Biochemist: The target is the adapter protein MecA 1/2 from Bacillaceae: MKLERLTPSQFKIFLTFDDLQERGLSQEKLWDDLPLLQALFHDMMFEASEALNFELVGLLSIKVYLLQAQGMLLYVTQEESDERDDYVEMQVTLDESNELLFEFADFEDMIQLARTTEPLNLNKGKVYYYKDHYYLYFKEQTLDTYGLDNMIAILSEFSSASLIPLAMIEEYGKVVLEKDALQSIRYHFKH

The starting design is a 63-residue minibinder: MTVRVRFEREGNRRILTAIIADDDDDDDEEAERKLREFRRELREGLRNARNIVIRFRFPFRPR

Co-folded model of the target and the binder:
């Protein structure tokens, strides 16, 4: 388990799948038993409080990102609330869209993609900037038009599939081009 | 134990919410039925989802 303090009221925990197994937890069991999940998070918050040498009390909010190849990334926020509620809230946001997110090492490669795809009338996309990389995002409706396999083949010539989830890039990154990104790039970078 | 569940849909995005209060005045059988419903919907959603974000909020007291 890796701990990193971000602010006086927020810290980050990284758990590998091996860390979860050592605590006797599988992904299936974890989501099926909310009291068990609360007990796990309680123990982890106690360990974090001791390791970081500061006091955690009150209402905690934990945001969990599932990292397919690595494990779980937790952002823990101590909220400034005077309410003493004896309740637990779990909210799960499930996005069932088929979508593509590709990481570009160099913006020039994105310009080349935009030029190469002009004859295909592939005009859409959204561009983010996050931690020294550009990310190109296509939502499900675009995939329905061109086919998932065709889009992956084309995008892979210029970029790599993102290892970072879209949810993290939306939370901590910056939007560079909100919509119609390939059309916009062609317009601004003509020949 | 009092359990409230909420299931919302926004296009291809589903939001599943469970609120659990440990009180003395509720029917544990009803609470268990609601939790089973929530777990069923969650299991179904996890099967189909591509992006999953979980928010968990609780009061914390050291030891």
């Amino acid at each position: 388990m890796k701990l990193e303090r971000l602010t006086p009221s927020q810290f980050k925990i990284f758990l590998t799948f091996d860390d979860l197994q050592e605590r006797g937890l599988s992904q299936e069991k974890l989501w099926d038993d909310l009291p068990l999940l609360q007990a796990l998070f309680h123990d982890m918050m106690f360990e974090a409080s001791e390791a970081l040498n500061f006091e955690l009390v009150g209402l905690l909010s934990i945001k969990v990102y599932l990292l397919q190849a690595q494990g779980m990334l937790l952002y823990v926020t101590q909220e400034e609330s005077d309410e003493r509620d004896d309740y637990v809230e779990m909210q799960v946001t499930l996005d069932e869209s088929n979508e593509l997110l590709f990481e570009f090492a160099d913006f020039e490669d994105m310009i080349q993609l935009a030029r190469t795809t002009e004859p295909l009338n592939l005009n859409k996309g959204k561009v983010y900037y996050y931690k020294d990389h550009y990310y190109l995002y296509f939502k499900e409706q675009t995939l329905d038009t061109y086919g998932l396999d065709n889009m992956i083949a084309i995008l892979s010539e210029f970029s790599s599939a993102s290892l970072i989830p879209l949810a993290m890039i939306e939370e901590y990154g910056k939007v560079v081009l909100e919509k119609d990104a390939l059309q916009s790039i062609r317009y601004h970078f003509k020949h | 134990m009092t359990v409230r569940v909420r299931f919302e849909r926004e296009g291809n995005r589903r939001i599943l919410t469970a609120i659990i209060a440990d009180d003395d005045d509720d029917d544990d059988e009803e609470a268990e039925r609601k939790l089973r419903e929530f777990r069923r919907e969650l299991r179904e959603g996890l099967r189909n989802a591509r992006n999953i974000v979980i928010r968990f909020r609780f009061p914390f007291r050291p030891r």

How does it sit?

Structural biologist: Its second strand pairs with MecA's 88–94 stretch, while its third runs between that stretch and MecA's 60–64 strand. Its helix covers target Trp31. All structures and outcomes here are computed predictions, with no assay behind them.

Biochemist: Take that as the incumbent, our best so far. What does N12L/F58Y do?

Structural biologist: Binder Asn12 hydrogen-bonds to target Glu140, and Phe58 touches target Leu60, Ile62 and Val88. The pair is predicted to be neutral, so the incumbent stays. The Glu140 and Ile62 contacts go, but both positions keep their backbone bonds.

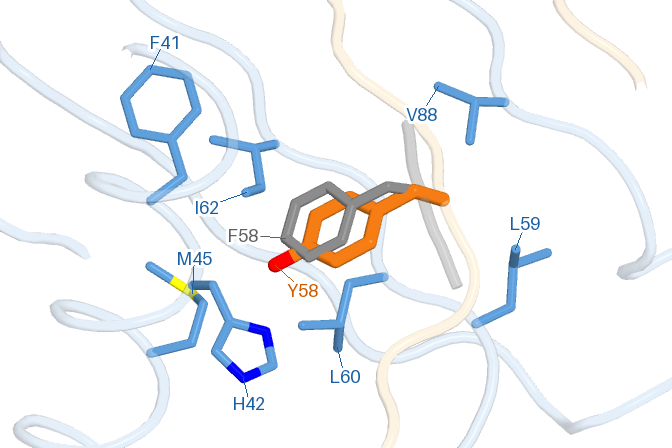
F58Y near target Leu60, Ile62 and Val88, with the old side chain gray, the new orange and target residues blue. Only one of the repeated predictions is pictured each time, with dashes for its possible hydrogen bonds; the text goes by what most predictions agree on, which may be fewer bonds.

Biochemist: And L16I/A49M?

Structural biologist: Both original residues rest on target Leu94. This design is expected to be a weaker binder. Ile16 shifts onto target Val92 and Met49 reaches target Glu96, which loses its salt bridge to binder Arg14, perhaps through crowding.

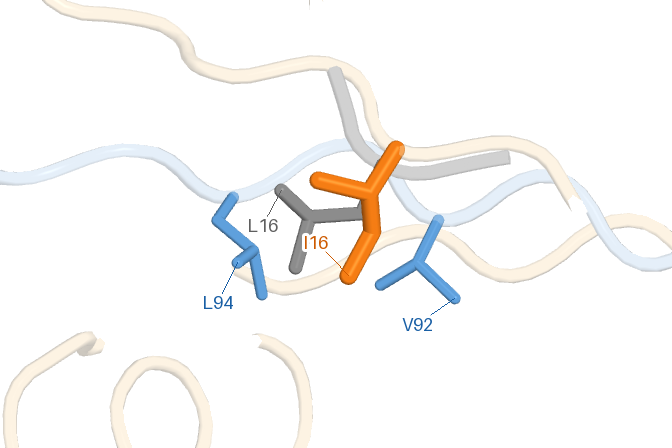
L16I beside target Val92 and Leu94.

Biochemist: What about R57Q/F58L/F60M/R61K?

Structural biologist: Arg57 pairs with target Glu79 and Glu89, both phenylalanines pack around target Leu60, and Arg61's backbone bonds to target His42. The set is predicted to be severely damaging. Those salt bridges vanish, along with backbone bonds at 58, 60 and 61. The rings may hold this segment in place.

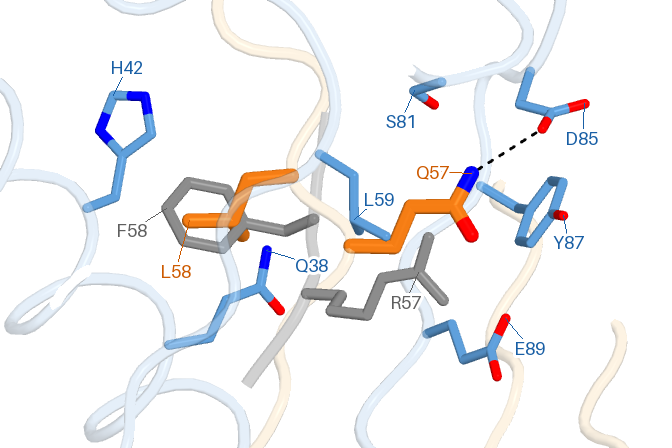
R57Q/F58L near target His42, Leu59 and Glu89.

Biochemist: F38I/I52M?

Structural biologist: Phe38, on the helix, touches target Met90; Ile52 touches target Leu66 and Leu94. This design is far less likely to bind, by the model. Met52 adds contacts, but Ile38 hardly reaches Met90, possibly leaving a gap.

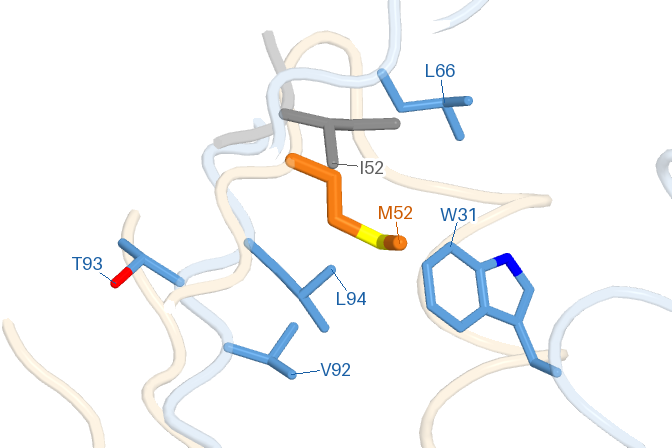
I52M among target Trp31, Leu66 and Leu94.

Biochemist: How does L16A/G45K/L46Q/R55G fare?

Structural biologist: The leucines cover target Leu94 and Trp31, Gly45 grazes Leu94, and Arg55's backbone pairs with target Gln91. A much weaker binder is expected, with no reliable placement. Lost hydrophobic packing and a floppier strand are plausible causes.

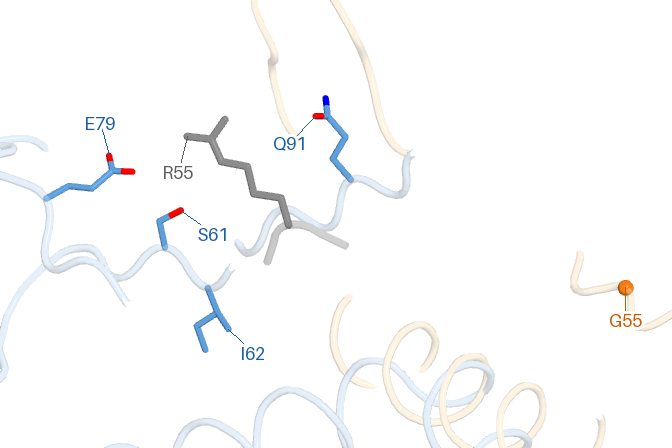
R55G, laid onto the earlier pose, near target Ser61 and Gln91.

Biochemist: And R9E/I15D/F38E/R61E?

Structural biologist: The originals meet target Glu96, Gln91, Met90 and His42, respectively. These mutations are predicted to be highly deleterious. The pose becomes uncertain, perhaps because carboxylates repel this acidic surface and are costly to bury.

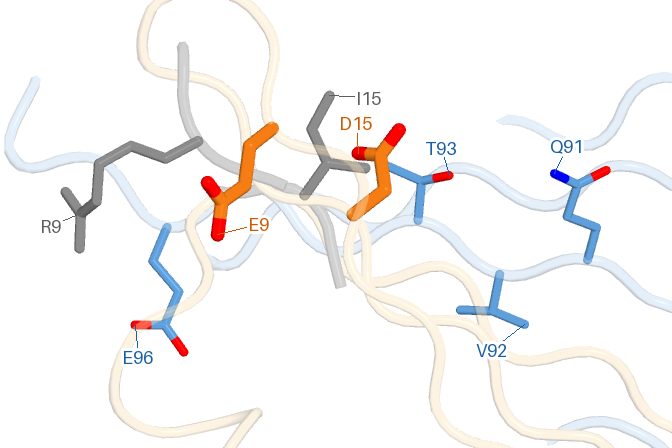
I15D/R9E near target Gln91 and Glu96.

Biochemist: What about F58Y/R63G?

Structural biologist: Phe58 lies against target Leu60, Ile62 and Val88; the terminal Arg63 only brushes target Phe46. The pair is predicted to be tolerated, without displacing the incumbent. Tyr58 keeps those contacts, suggesting room for a hydroxyl.

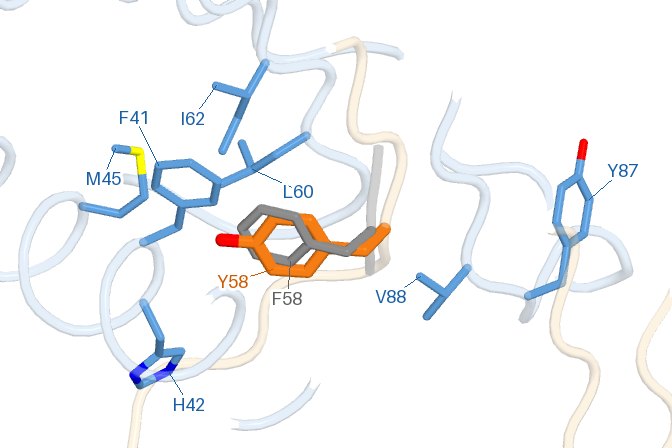
F58Y beside target Leu60, Ile62 and Val88.

Biochemist: R55K/F56Y/F58Y/R61H?

Structural biologist: The arginines make backbone bonds to target Gln91 and His42, Phe56 touches target Phe41 and Met90, and Phe58 sits as before. This design is less likely to bind, by the model. Both tyrosines shift and lose their strand pairing. Since F58Y seems tolerated elsewhere, burying a hydroxyl at 56 is a suspect.

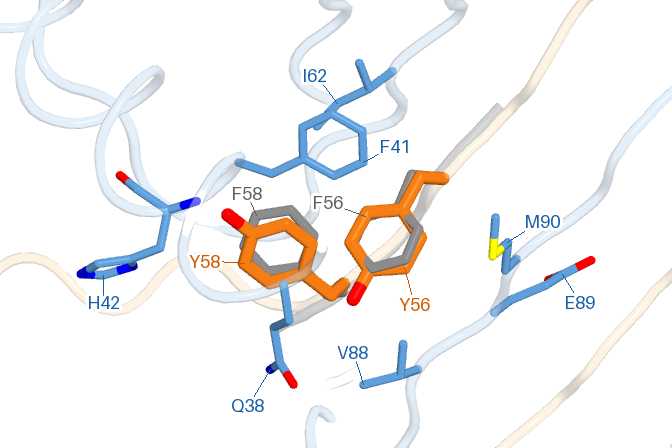
F56Y/F58Y near target Gln38, His42 and Val88.

Biochemist: And L16H/R39Q/R50K/F60W?

Structural biologist: Leu16, Arg39 and Arg50 contact target Leu94, Asp32 and Asn98, respectively; Phe60 nestles among target His42, Met45, Phe46, Leu56 and Leu60. This is expected to be a stronger binder and becomes the incumbent. Gln39 bonds to the backbone of target Trp31 and Asp32, Lys50 touches target Glu96, and His16 stays paired. Trp60 may fill the same pocket better, though no mutation is isolated.

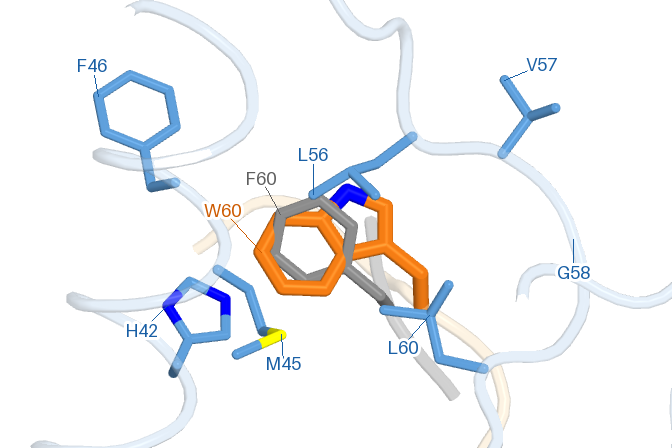
F60W among target His42, Met45, Phe46 and Leu56.

Biochemist: What does V53T/P59R do?

Structural biologist: In the third strand, Val53 lies on target Tyr65, while Pro59 scarcely meets MecA. The pair is predicted to be beneficial and is carried forward. Thr53 keeps valine's contacts; Arg59 reaches target Asp86 and the backbone of Glu83, so charge complementarity may contribute.

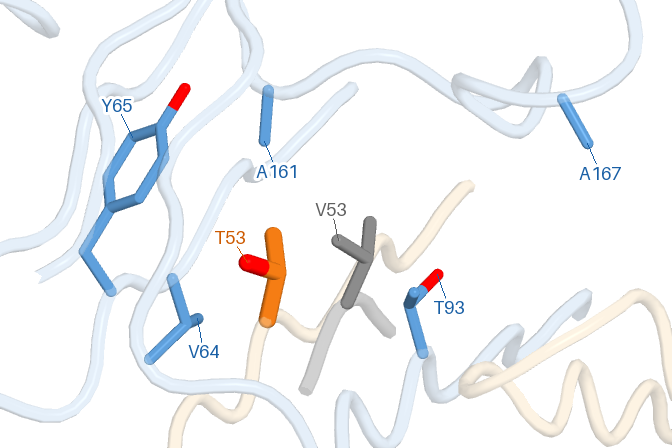
V53T beside target Tyr65 and Thr93.

Biochemist: K50L/R61K?

Structural biologist: Lys50 now contacts target Gln68, Glu96 and Ser97, and Arg61 pairs with target Asp86. A weaker binder is expected. Lys61 keeps that salt bridge, whereas Leu50 loses the Gln68 and Ser97 contacts, perhaps suiting this polar loop poorly.

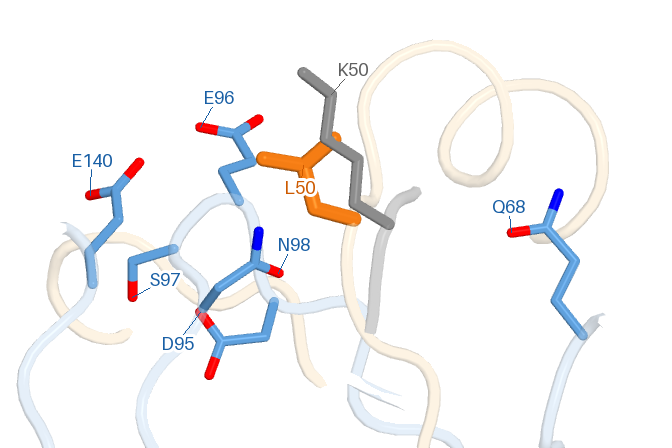
K50L near target Gln68, Glu96 and Ser97.

Biochemist: How about N12H/N51P?

Structural biologist: The asparagines pair through their backbones with target Glu96 and Asp95. The change is predicted to be neutral and is not kept. His12 stays paired. Pro51, lacking an amide hydrogen, loses its bond but meets target Trp31 and Leu66, possibly compensating.

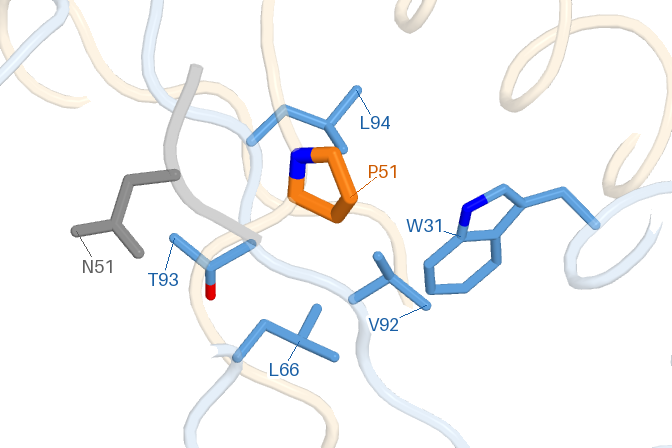
N51P near target Trp31 and Leu66, with the old binder laid onto the new pose.

Biochemist: And R13N/R61N?

Structural biologist: Arg13 bonds to the backbone of target Ser162 and Ile164; Arg61 pairs with target Asp86. This design is far less likely to bind, by the model. Those interactions disappear, presumably because asparagine is short and uncharged.

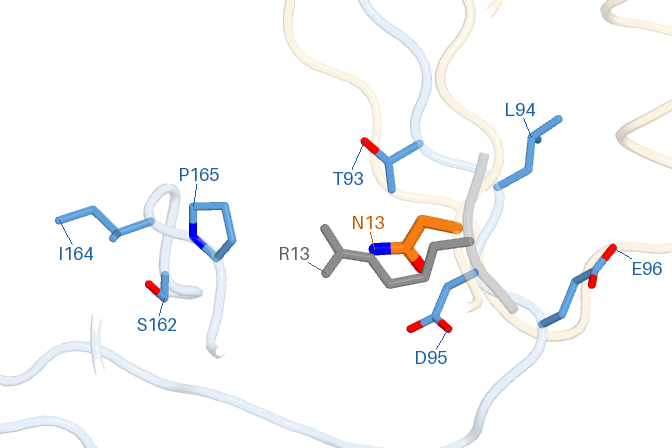
R13N near target Thr93, Ser162 and Ile164.

Biochemist: What about E10Y/R55D?

Structural biologist: Glu10 touches target Pro165; Arg55 reaches target Ala161 and Leu163. The pair is predicted to be advantageous, giving a new incumbent. Tyr10 rests on Pro165, and Asp55 forms a salt bridge with target Lys63. Either the ring packing or the charge reversal could be responsible.

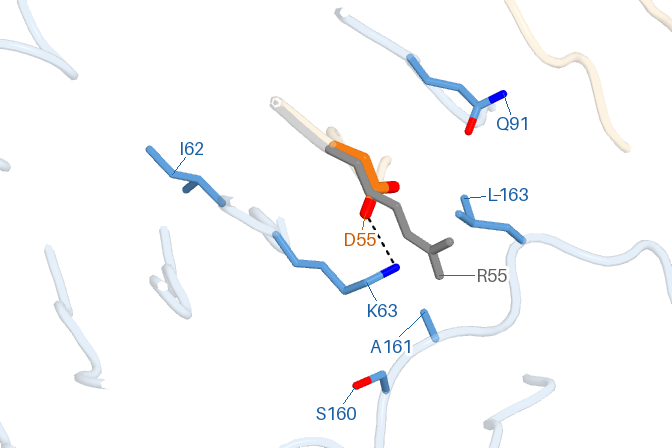
R55D beside target Lys63 and Leu163.

Biochemist: I20L/D55E?

Structural biologist: Ile20's backbone pairs with target Val88, and Asp55 engages target Lys63 and Leu163. These mutations are predicted to be deleterious. Leu20 stays paired, but Glu55 loses both side-chain contacts, suggesting that length matters alongside charge.

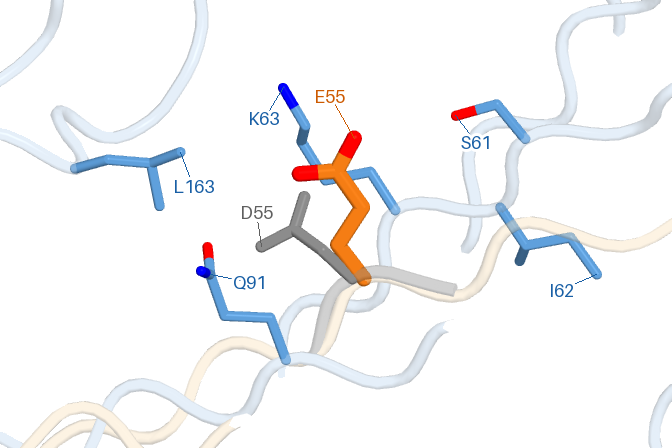
D55E near target Lys63 and Gln91.

Biochemist: And A18L/R57Q?

Structural biologist: Ala18's backbone pairs with target Met90; Arg57 forms a salt bridge with target Glu79. Binding is about equally likely, by the model, so the incumbent stays. Backbone pairing survives, and Gln57's hydrogen bond to target Ser61 may offset the lost bridge.

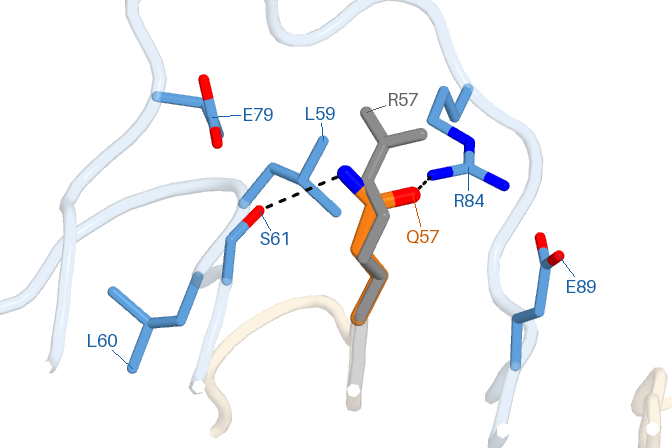
R57Q near target Ser61, Glu79 and Glu89.

Biochemist: Which design is best overall?

Structural biologist: The one carrying E10Y/L16H/R39Q/R50K/V53T/R55D/P59R/F60W, with a confidently modelled interface. It is expected to be a much stronger binder than the start: MTVRVRFERYGNRRIHTAIIADDDDDDDEEAERKLREFQRELREGLRNAKNITIDFRFRWRPR

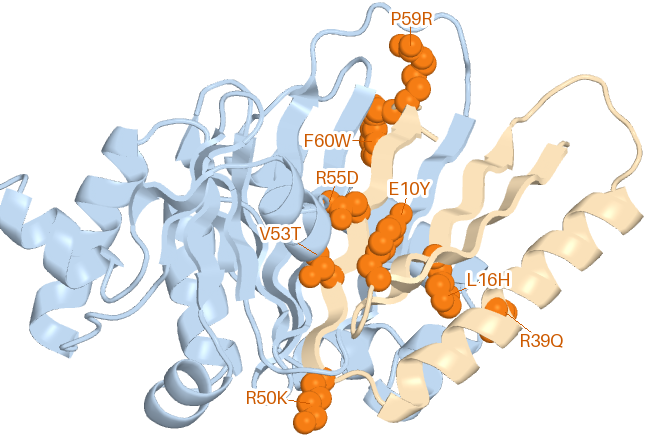
The final complex, with the target pale blue, the binder pale orange and changed side chains as orange spheres.

Biochemist: So what does MecA want from a binder?

Structural biologist: The predictions favor backbone pairing along binder positions 12–20 and 50–60, with aromatics at 38, 56, 58 and 60 and aliphatic side chains over target Trp31. Around that core, they favor arginines at binder 13, 59 and 61, and a short acid at 55 facing target Lys63. They disfavor shrinking the hydrophobic anchors, burying polar groups and adding acids beside MecA's own. Because the mutations come in groups, each single-position preference remains an inference.